# Minibinder replacements against a Succiniclasticum transposase/invertase

The target was a TIGR01784 family transposase/invertase from Succiniclasticum, possibly a single domain of it: MTWEMDLKIIQEDAEKKGEKRGEKKGRLAGKKEKAIEIAKSLKEKGKLSDYEIAEVTALPLREVAAL

The starting design was a minibinder of 94 residues: SLPMEVLYDNAKDLDEAIDTFEHIADVHEDKMKDPDLRKLILKTYKAFRKYAKKVLKDKKLSKKQKRRIIKKAFVKAGNAILRLAKIDAALAAQ

This is the structural model for those sequences.
């Protein structure tokens, strides 16, 4: 299927277009609450380390560890 | 890889897996500092969603085949998002 080619192109573009950027940081409260719910569920399963959970959910490691 | 496989298996069904993917893409996008990388995360999510919807509508595929195909797509696209996050972190360190 062509979607794998689309994904490869997206990745290649990212690696070639690394240059300076203006930046903006934003986070909706609802998005963080959902990420915390997912992290709690992943901790209950016990298959991932806190580091791996933090990486996947984009949560700070300290917050995952405290869950 | 393993973390994205575990994330997929954490979802109760295909609808929840797609919702989980959207949410994870959104939180990674919000954390990213590079605006072009934010656009690439959005493209990654849109490509996954388009493909997943195509698979769900394919009458020639069994439910088991749909789950297997979408899991592979979820893991590939999810790992792509993690790689974009890595690139963003590397740019921020410069």
């Amino acid at each position: 299927m062509t979607w794998e080619m689309d994904l490869k192109i997206i990745q290649e573009d990212a690696e070639k277009k690394g240059e300076k950027r203006g930046e903006k940081k934003g986070r909706l409260a609802g998005k963080k609450e959902k990420a915390i719910e997912i992290a709690k569920s992943l901790k209950e399963k016990g298959k991932l380390s806190d580091y791996e959970i933090a990486e996947v959910t984009a949560l700070p490691l300290r917050e995952v560890a405290a869950l | 890889s393993l973390p994205m496989e575990v994330l997929y298996d954490n979802a109760k069904d295909l609808d929840e897996a797609i919702d989980t993917f959207e949410h994870i893409a959104d939180v990674h996008e919000d954390k990213m500092k590079d605006p072009d990388l934010r656009k690439l995360i959005l493209k990654t999510y849109k490509a996954f969603r388009k493909y997943a919807k195509k698979v769900l509508k394919d009458k020639k595929l069994s439910k088991k085949q749909k789950r297997r195909i979408i899991k592979k797509a979820f893991v590939k696209a999810g790992n792509a998002i993690l790689r974009l996050a890595k690139i963003d972190a590397a740019l921020a360190a410069q």

At the start, the binder's first helix lay against a largely hydrophobic target patch that included Leu42, Leu48 and Val56. Its second helix met target Lys31, Lys34 and the stretch from Glu55 to Ala58, its third reached target Ile10, and its fourth touched target Glu55. All structures and binding effects described here came from computational prediction, with no laboratory measurement.

## The central patch and its surroundings

Replacing isoleucine 24 with leucine and threonine 44 with alanine left predicted binding about unchanged. In the second helix, residue 24 traded target Thr57 for Val56 as the pose shifted. In the third, alanine gave up threonine's faint contact with target Leu7 and Ile10. Neither replacement was kept.

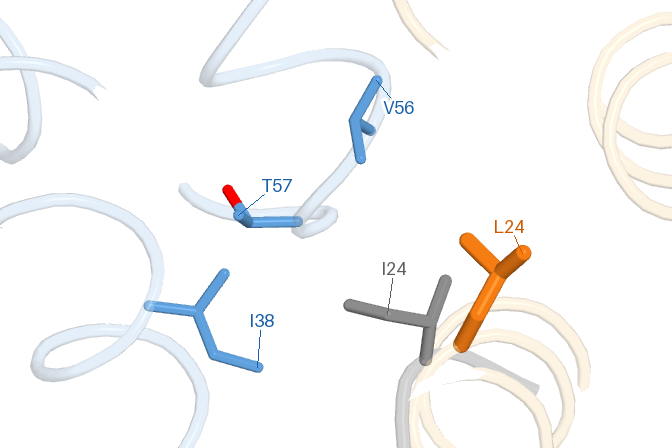
Isoleucine 24 (gray) to leucine (orange), with target Ile38, Val56 and Thr57 in blue. Dashes in these pictures mark polar contacts in a single prediction; only those that persist from model to model count as bonds in the text.

Judged against the running best, the lysine 46 to leucine variant had a modelled hold that was neither firmer nor looser. Neither side chain at this third-helix position steadily touched the target. Binder Pro35 gained contact with target Gly22, and binder Asp36 a salt bridge to target Lys17, without evident benefit. The starting design stayed.

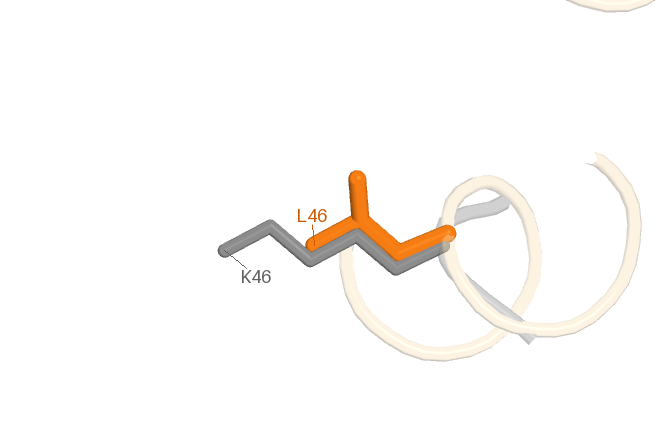
Lysine 46 to leucine, with no target residue near enough to draw.

For leucine 7 to glutamate, the computed call was that binding went down. Leucine in the first helix had rested on target Val56, whereas the variant could not be placed with confidence. Burying a charge in a hydrophobic patch was probably costly, and leucine was retained.

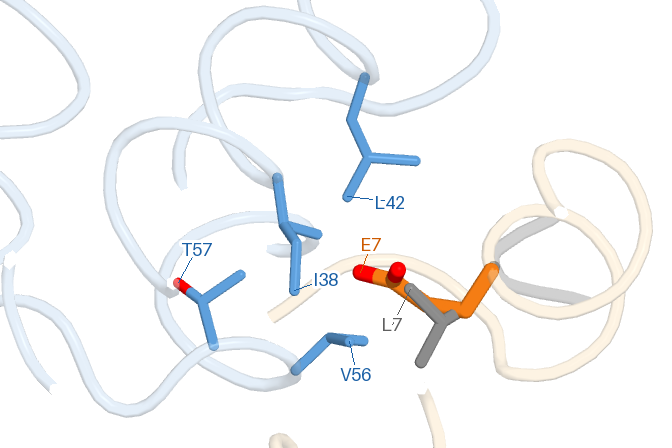
Leucine 7 to glutamate, laid onto the earlier pose, with target Ile38, Leu42, Val56 and Thr57.

Leucine 2 to isoleucine was assessed with aspartate 26 to serine, and the predicted verdict was neutral. Loop residue 2 lost a glancing contact with target Leu48. Serine in the second helix stayed against target Lys31 and added a hydrogen bond to it, while binder Ile24 reached target Ile38. The pair was not carried forward.

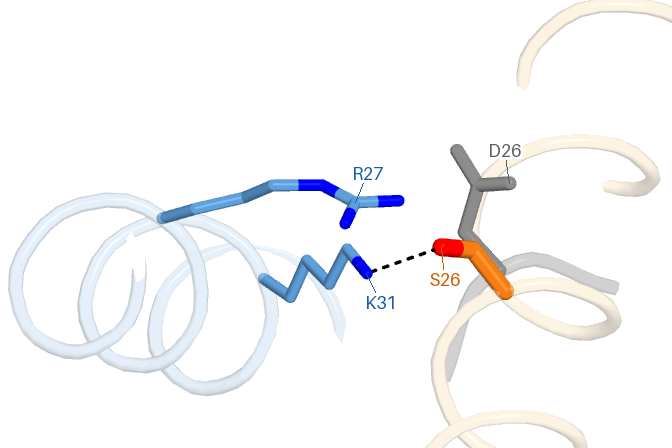
Aspartate 26 to serine, with target Arg27 and Lys31.

The likely effect of proline 3 to lysine, as modelled, was neither stronger nor weaker binding. Proline in the first helix had touched target Leu48 and Glu52. In a shifted pose, lysine lay along target Glu52, Glu55 and Val56, forming a salt bridge with Glu55. That pairing may only have offset the lost Leu48 contact, and proline stayed.

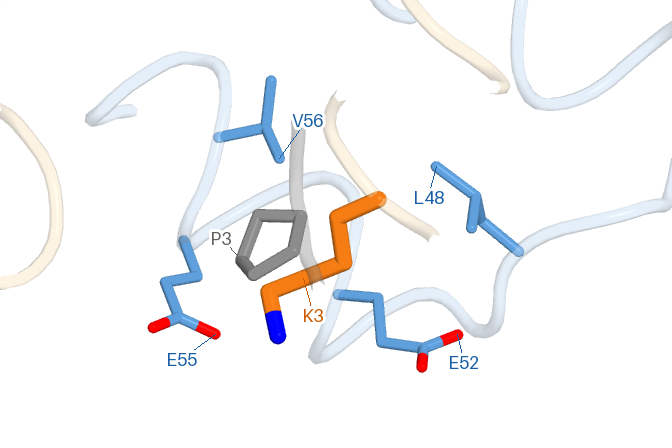
Proline 3 to lysine, with target Leu48, Glu52, Glu55 and Val56.

## The target's N-terminal helix and adjoining loop

Given lysine 76 to glutamate and leucine 91 to glutamate, both in the fourth helix, binding was expected to be essentially unaltered. Lysine 76 had grazed target Trp3. Glutamate hydrogen-bonded to it but also sat near target Glu4, so repulsion may have cancelled any benefit. Residue 91 had no lasting contact in either form, and both replacements were dropped.

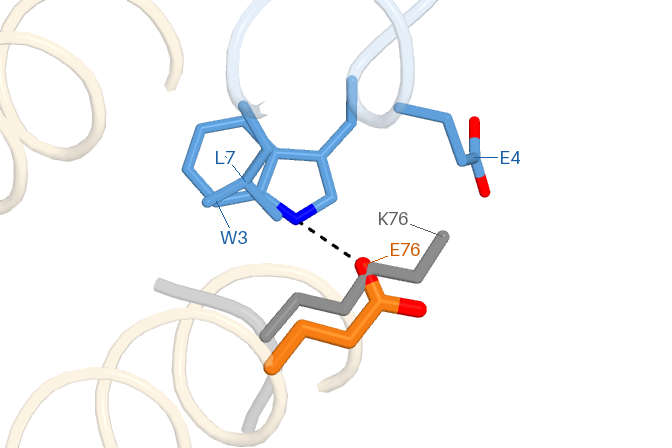
Lysine 76 to glutamate, with target Trp3, Glu4 and Leu7.

Lysine 33 to valine left predicted binding much as it was. Valine brought this binder loop position against target Gly22, where lysine had made no stable contact. A glycine offers little surface to bury, which may explain the result. The replacement was not kept.

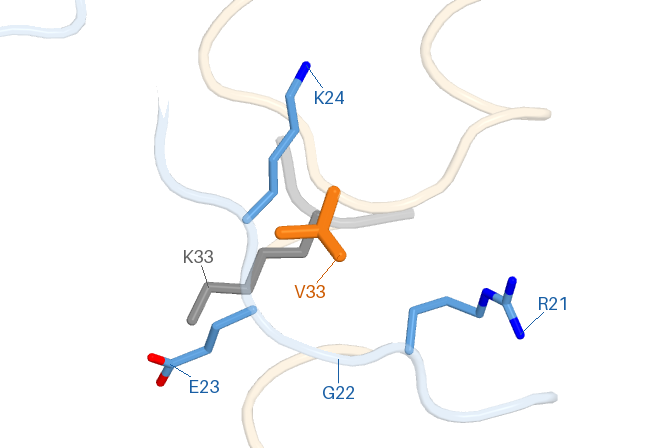
Lysine 33 to valine, with target Arg21, Gly22, Glu23 and Lys24.

Compared with the running best, the tyrosine 51 to isoleucine variant had a far firmer predicted hold. Tyrosine in the third helix had not consistently engaged the target, while isoleucine settled against target Trp3. A smaller, nonpolar side chain plausibly fitted the indole ring better and helped seat the target's N-terminal helix. This variant became the running best.

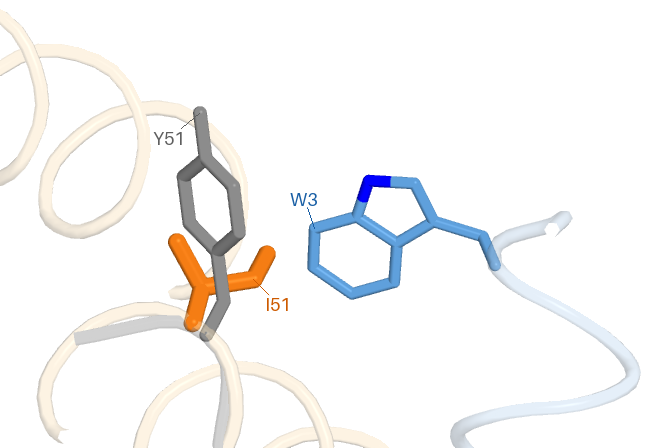
Tyrosine 51 to isoleucine, with the old binder laid onto the new pose beside target Trp3.

## The hydrophobic patch and the basic stretch

For leucine 7 to phenylalanine, the computed call was that binding fell steeply. Leucine had touched target Val56, and the ring spread across target Ile38, Leu42, Leu48, Ile53, Val56 and Thr57. Binder Met4 and Ile24 also reached target Val56, and binder Asn10 hydrogen-bonded to target Lys45. However, target Lys31 lost its salt bridge with binder Asp26 and its contact with binder Val27. In this background, fitting the ring may have come at the second helix's expense, and leucine stayed.

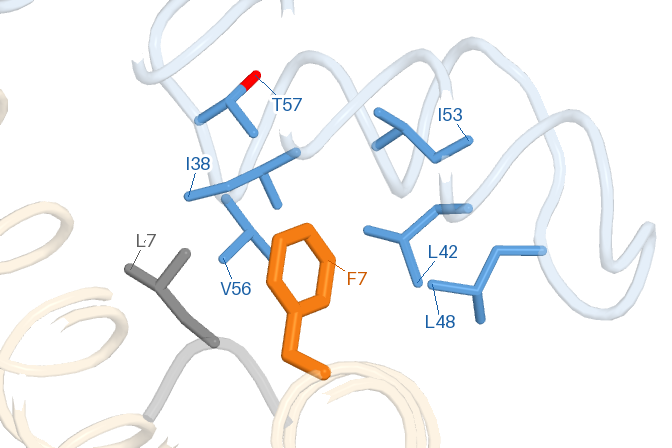
Leucine 7 to phenylalanine, with target Ile38, Leu42, Leu48, Ile53, Val56 and Thr57.

Lysine 46 to leucine was assessed again, now alongside binder Ile51, and the predicted verdict was a gain. The pose shifted, but neither side chain held a steady target contact, so direct contacts did not explain it. The earlier neutral result suggested that the benefit depended on Ile51. Leu46 joined the running best.

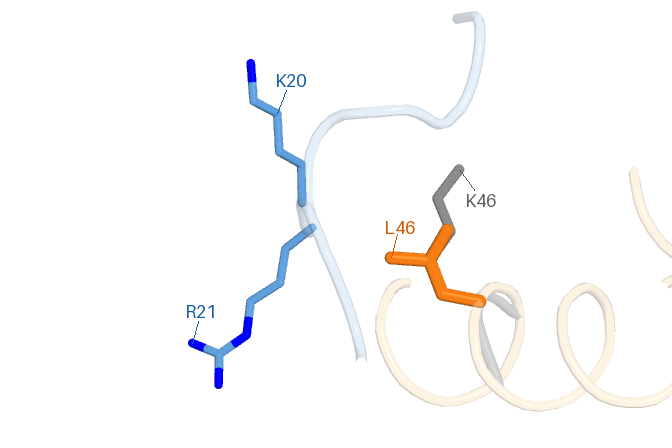
Lysine 46 to leucine, with the old binder laid onto the new pose beside target Lys20 and Arg21.

## Along the binder's second helix

The likely effect of histidine 28 to alanine with leucine 82 to tryptophan was much weaker predicted binding. Histidine had hydrogen-bonded to the backbone of target Glu55 and Val56 and touched Ala58, while the fourth-helix leucine had leaned on target Glu55 and Val56. No reliable pose emerged for the variant. Lost hydrogen bonds, crowding by tryptophan or both could have been responsible, and the pair was discarded.

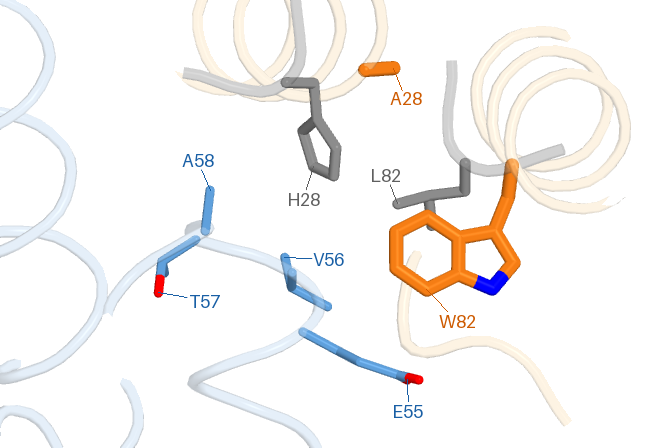
Leucine 82 to tryptophan and histidine 28 to alanine, with target Glu55, Val56, Thr57 and Ala58.

Given histidine 23 to glutamine and glutamate 29 to aspartate, binding was expected to be greatly diminished. Residue 23 touched target Lys34 before and after, and residue 29 had no persistent contact either way. The pose moved, but these contacts did not account for the loss. Neither replacement was kept.

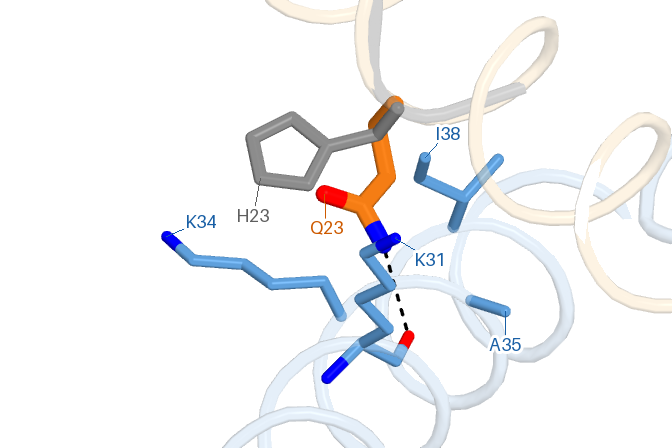
Histidine 23 to glutamine, with the old binder laid onto the new pose beside target Lys31, Lys34, Ala35 and Ile38.

Leucine 7 to phenylalanine together with histidine 23 to valine strengthened predicted binding. The ring covered the same patch as before, and valine kept histidine's contact with target Lys34 while adding Ala35 and Ile38. As the pose shifted, binder Thr20 met target Ile38, binder Asn10 hydrogen-bonded to target Lys45, and binder Ile24 moved from target Thr57 to Val56.

The compact valine may have let the second helix settle beside the ring. However, valine was never tried alone, and Leu46 had also arrived since the previous phenylalanine variant, so the credit could not be assigned. Both replacements entered the running best.

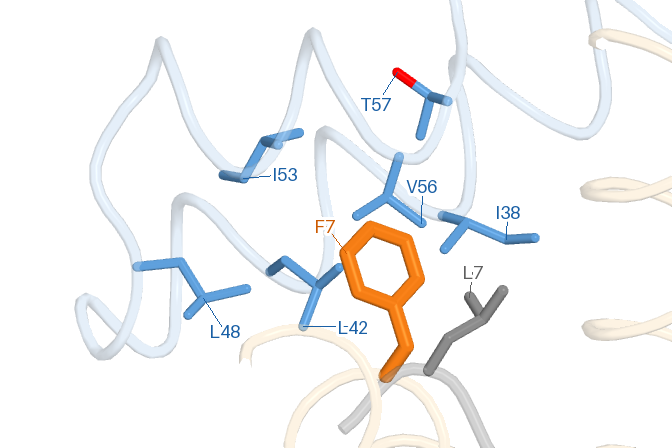
Leucine 7 to phenylalanine, shown among target Ile38, Leu42, Leu48, Ile53, Val56 and Thr57.

## Along the binder's third helix

Against the running best, the arginine 49 to lysine variant had about the same modelled hold. Arginine had lain against target Lys24 despite their like charges, and lysine made no regular contact. Lost packing and relieved repulsion may have balanced out. Arginine stayed.

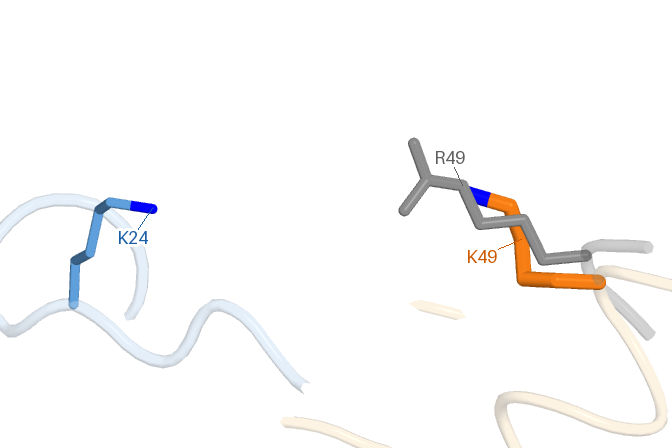
Arginine 49 to lysine, with target Lys24.

For alanine 47 to valine, the computed call was that binding stayed flat. Alanine had touched target Ile10, whereas valine, although larger, kept no steady contact. That contact seemed to matter little by itself, and alanine was retained.

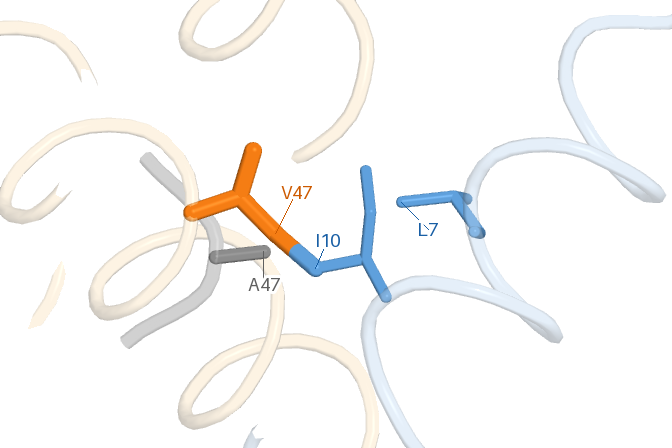
Alanine 47 to valine, with target Leu7 and Ile10.

## The target backbone at Glu55 and Val56

Histidine 28 to aspartate was assessed alone, and the predicted verdict was a large loss. Histidine had bonded to the backbone of target Glu55 and Val56, and the variant could not be reliably positioned. Aspartate is shorter, normally cannot donate a side-chain hydrogen bond, and would put negative charge near target Glu55. Loss of the backbone bonds would also fit the earlier variant containing alanine here. Histidine stayed.

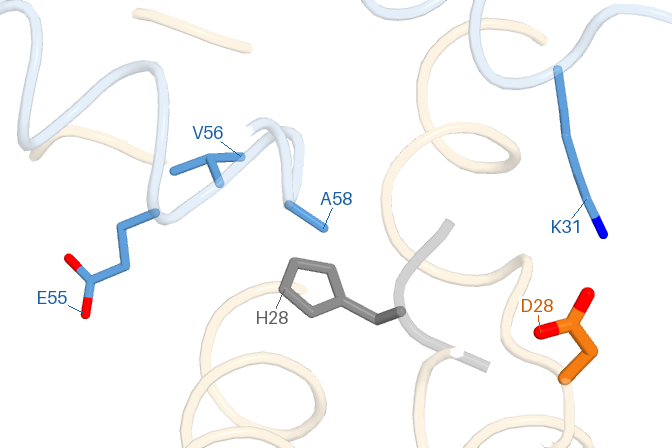
Histidine 28 to aspartate, laid onto the earlier pose, with target Lys31, Glu55, Val56 and Ala58.

## The whole interface

The overall best design carried leucine 7 to phenylalanine, histidine 23 to valine, lysine 46 to leucine and tyrosine 51 to isoleucine: SLPMEVFYDNAKDLDEAIDTFEVIADVHEDKMKDPDLRKLILKTYLAFRKIAKKVLKDKKLSKKQKRRIIKKAFVKAGNAILRLAKIDAALAAQ

It was predicted to bind far better than the starting design, with a confidently modelled interface.

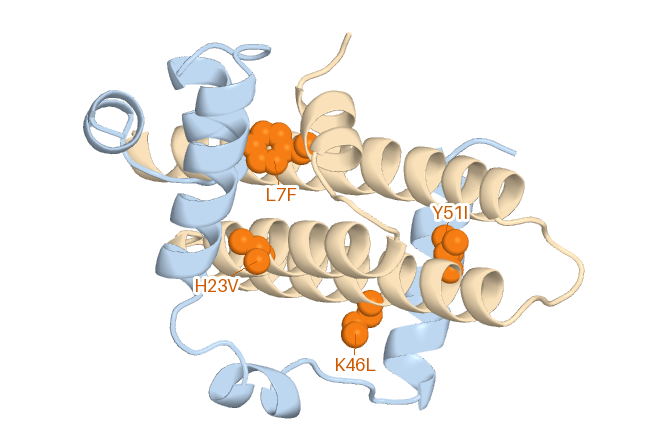
The final complex, with the target in pale blue, the binder in pale orange and the replaced side chains as orange spheres.

The predictions favored nonpolar side chains at two target regions. Binder Ile51, the clearest single gain, met target Trp3 and Ile10. Binder Phe7 covered the patch around target Ile38, Leu42 and Val56, and was favored only in the design that also had Val23 and Leu46. Leucine at 46 helped once Ile51 was present, and ended up against target Glu19.

Among polar positions, the predictions most clearly favored keeping histidine at 28, hydrogen-bonded to the target backbone. Binder Asn10 bonded to target Ser41 and Lys45, and the binder's acidic Glu22, Asp26, Glu29 and Asp30 formed salt bridges among target Arg21, Lys24 and Lys31, although none of these binder positions was tested alone.

The predictions argued against glutamate at 7, aspartate at 28, and phenylalanine at 7 without its accompanying replacements. They also disfavored Ala28 paired with Trp82, and Gln23 paired with Asp29. New contacts at binder positions 3, 26, 33 and 76 came with no clear predicted benefit.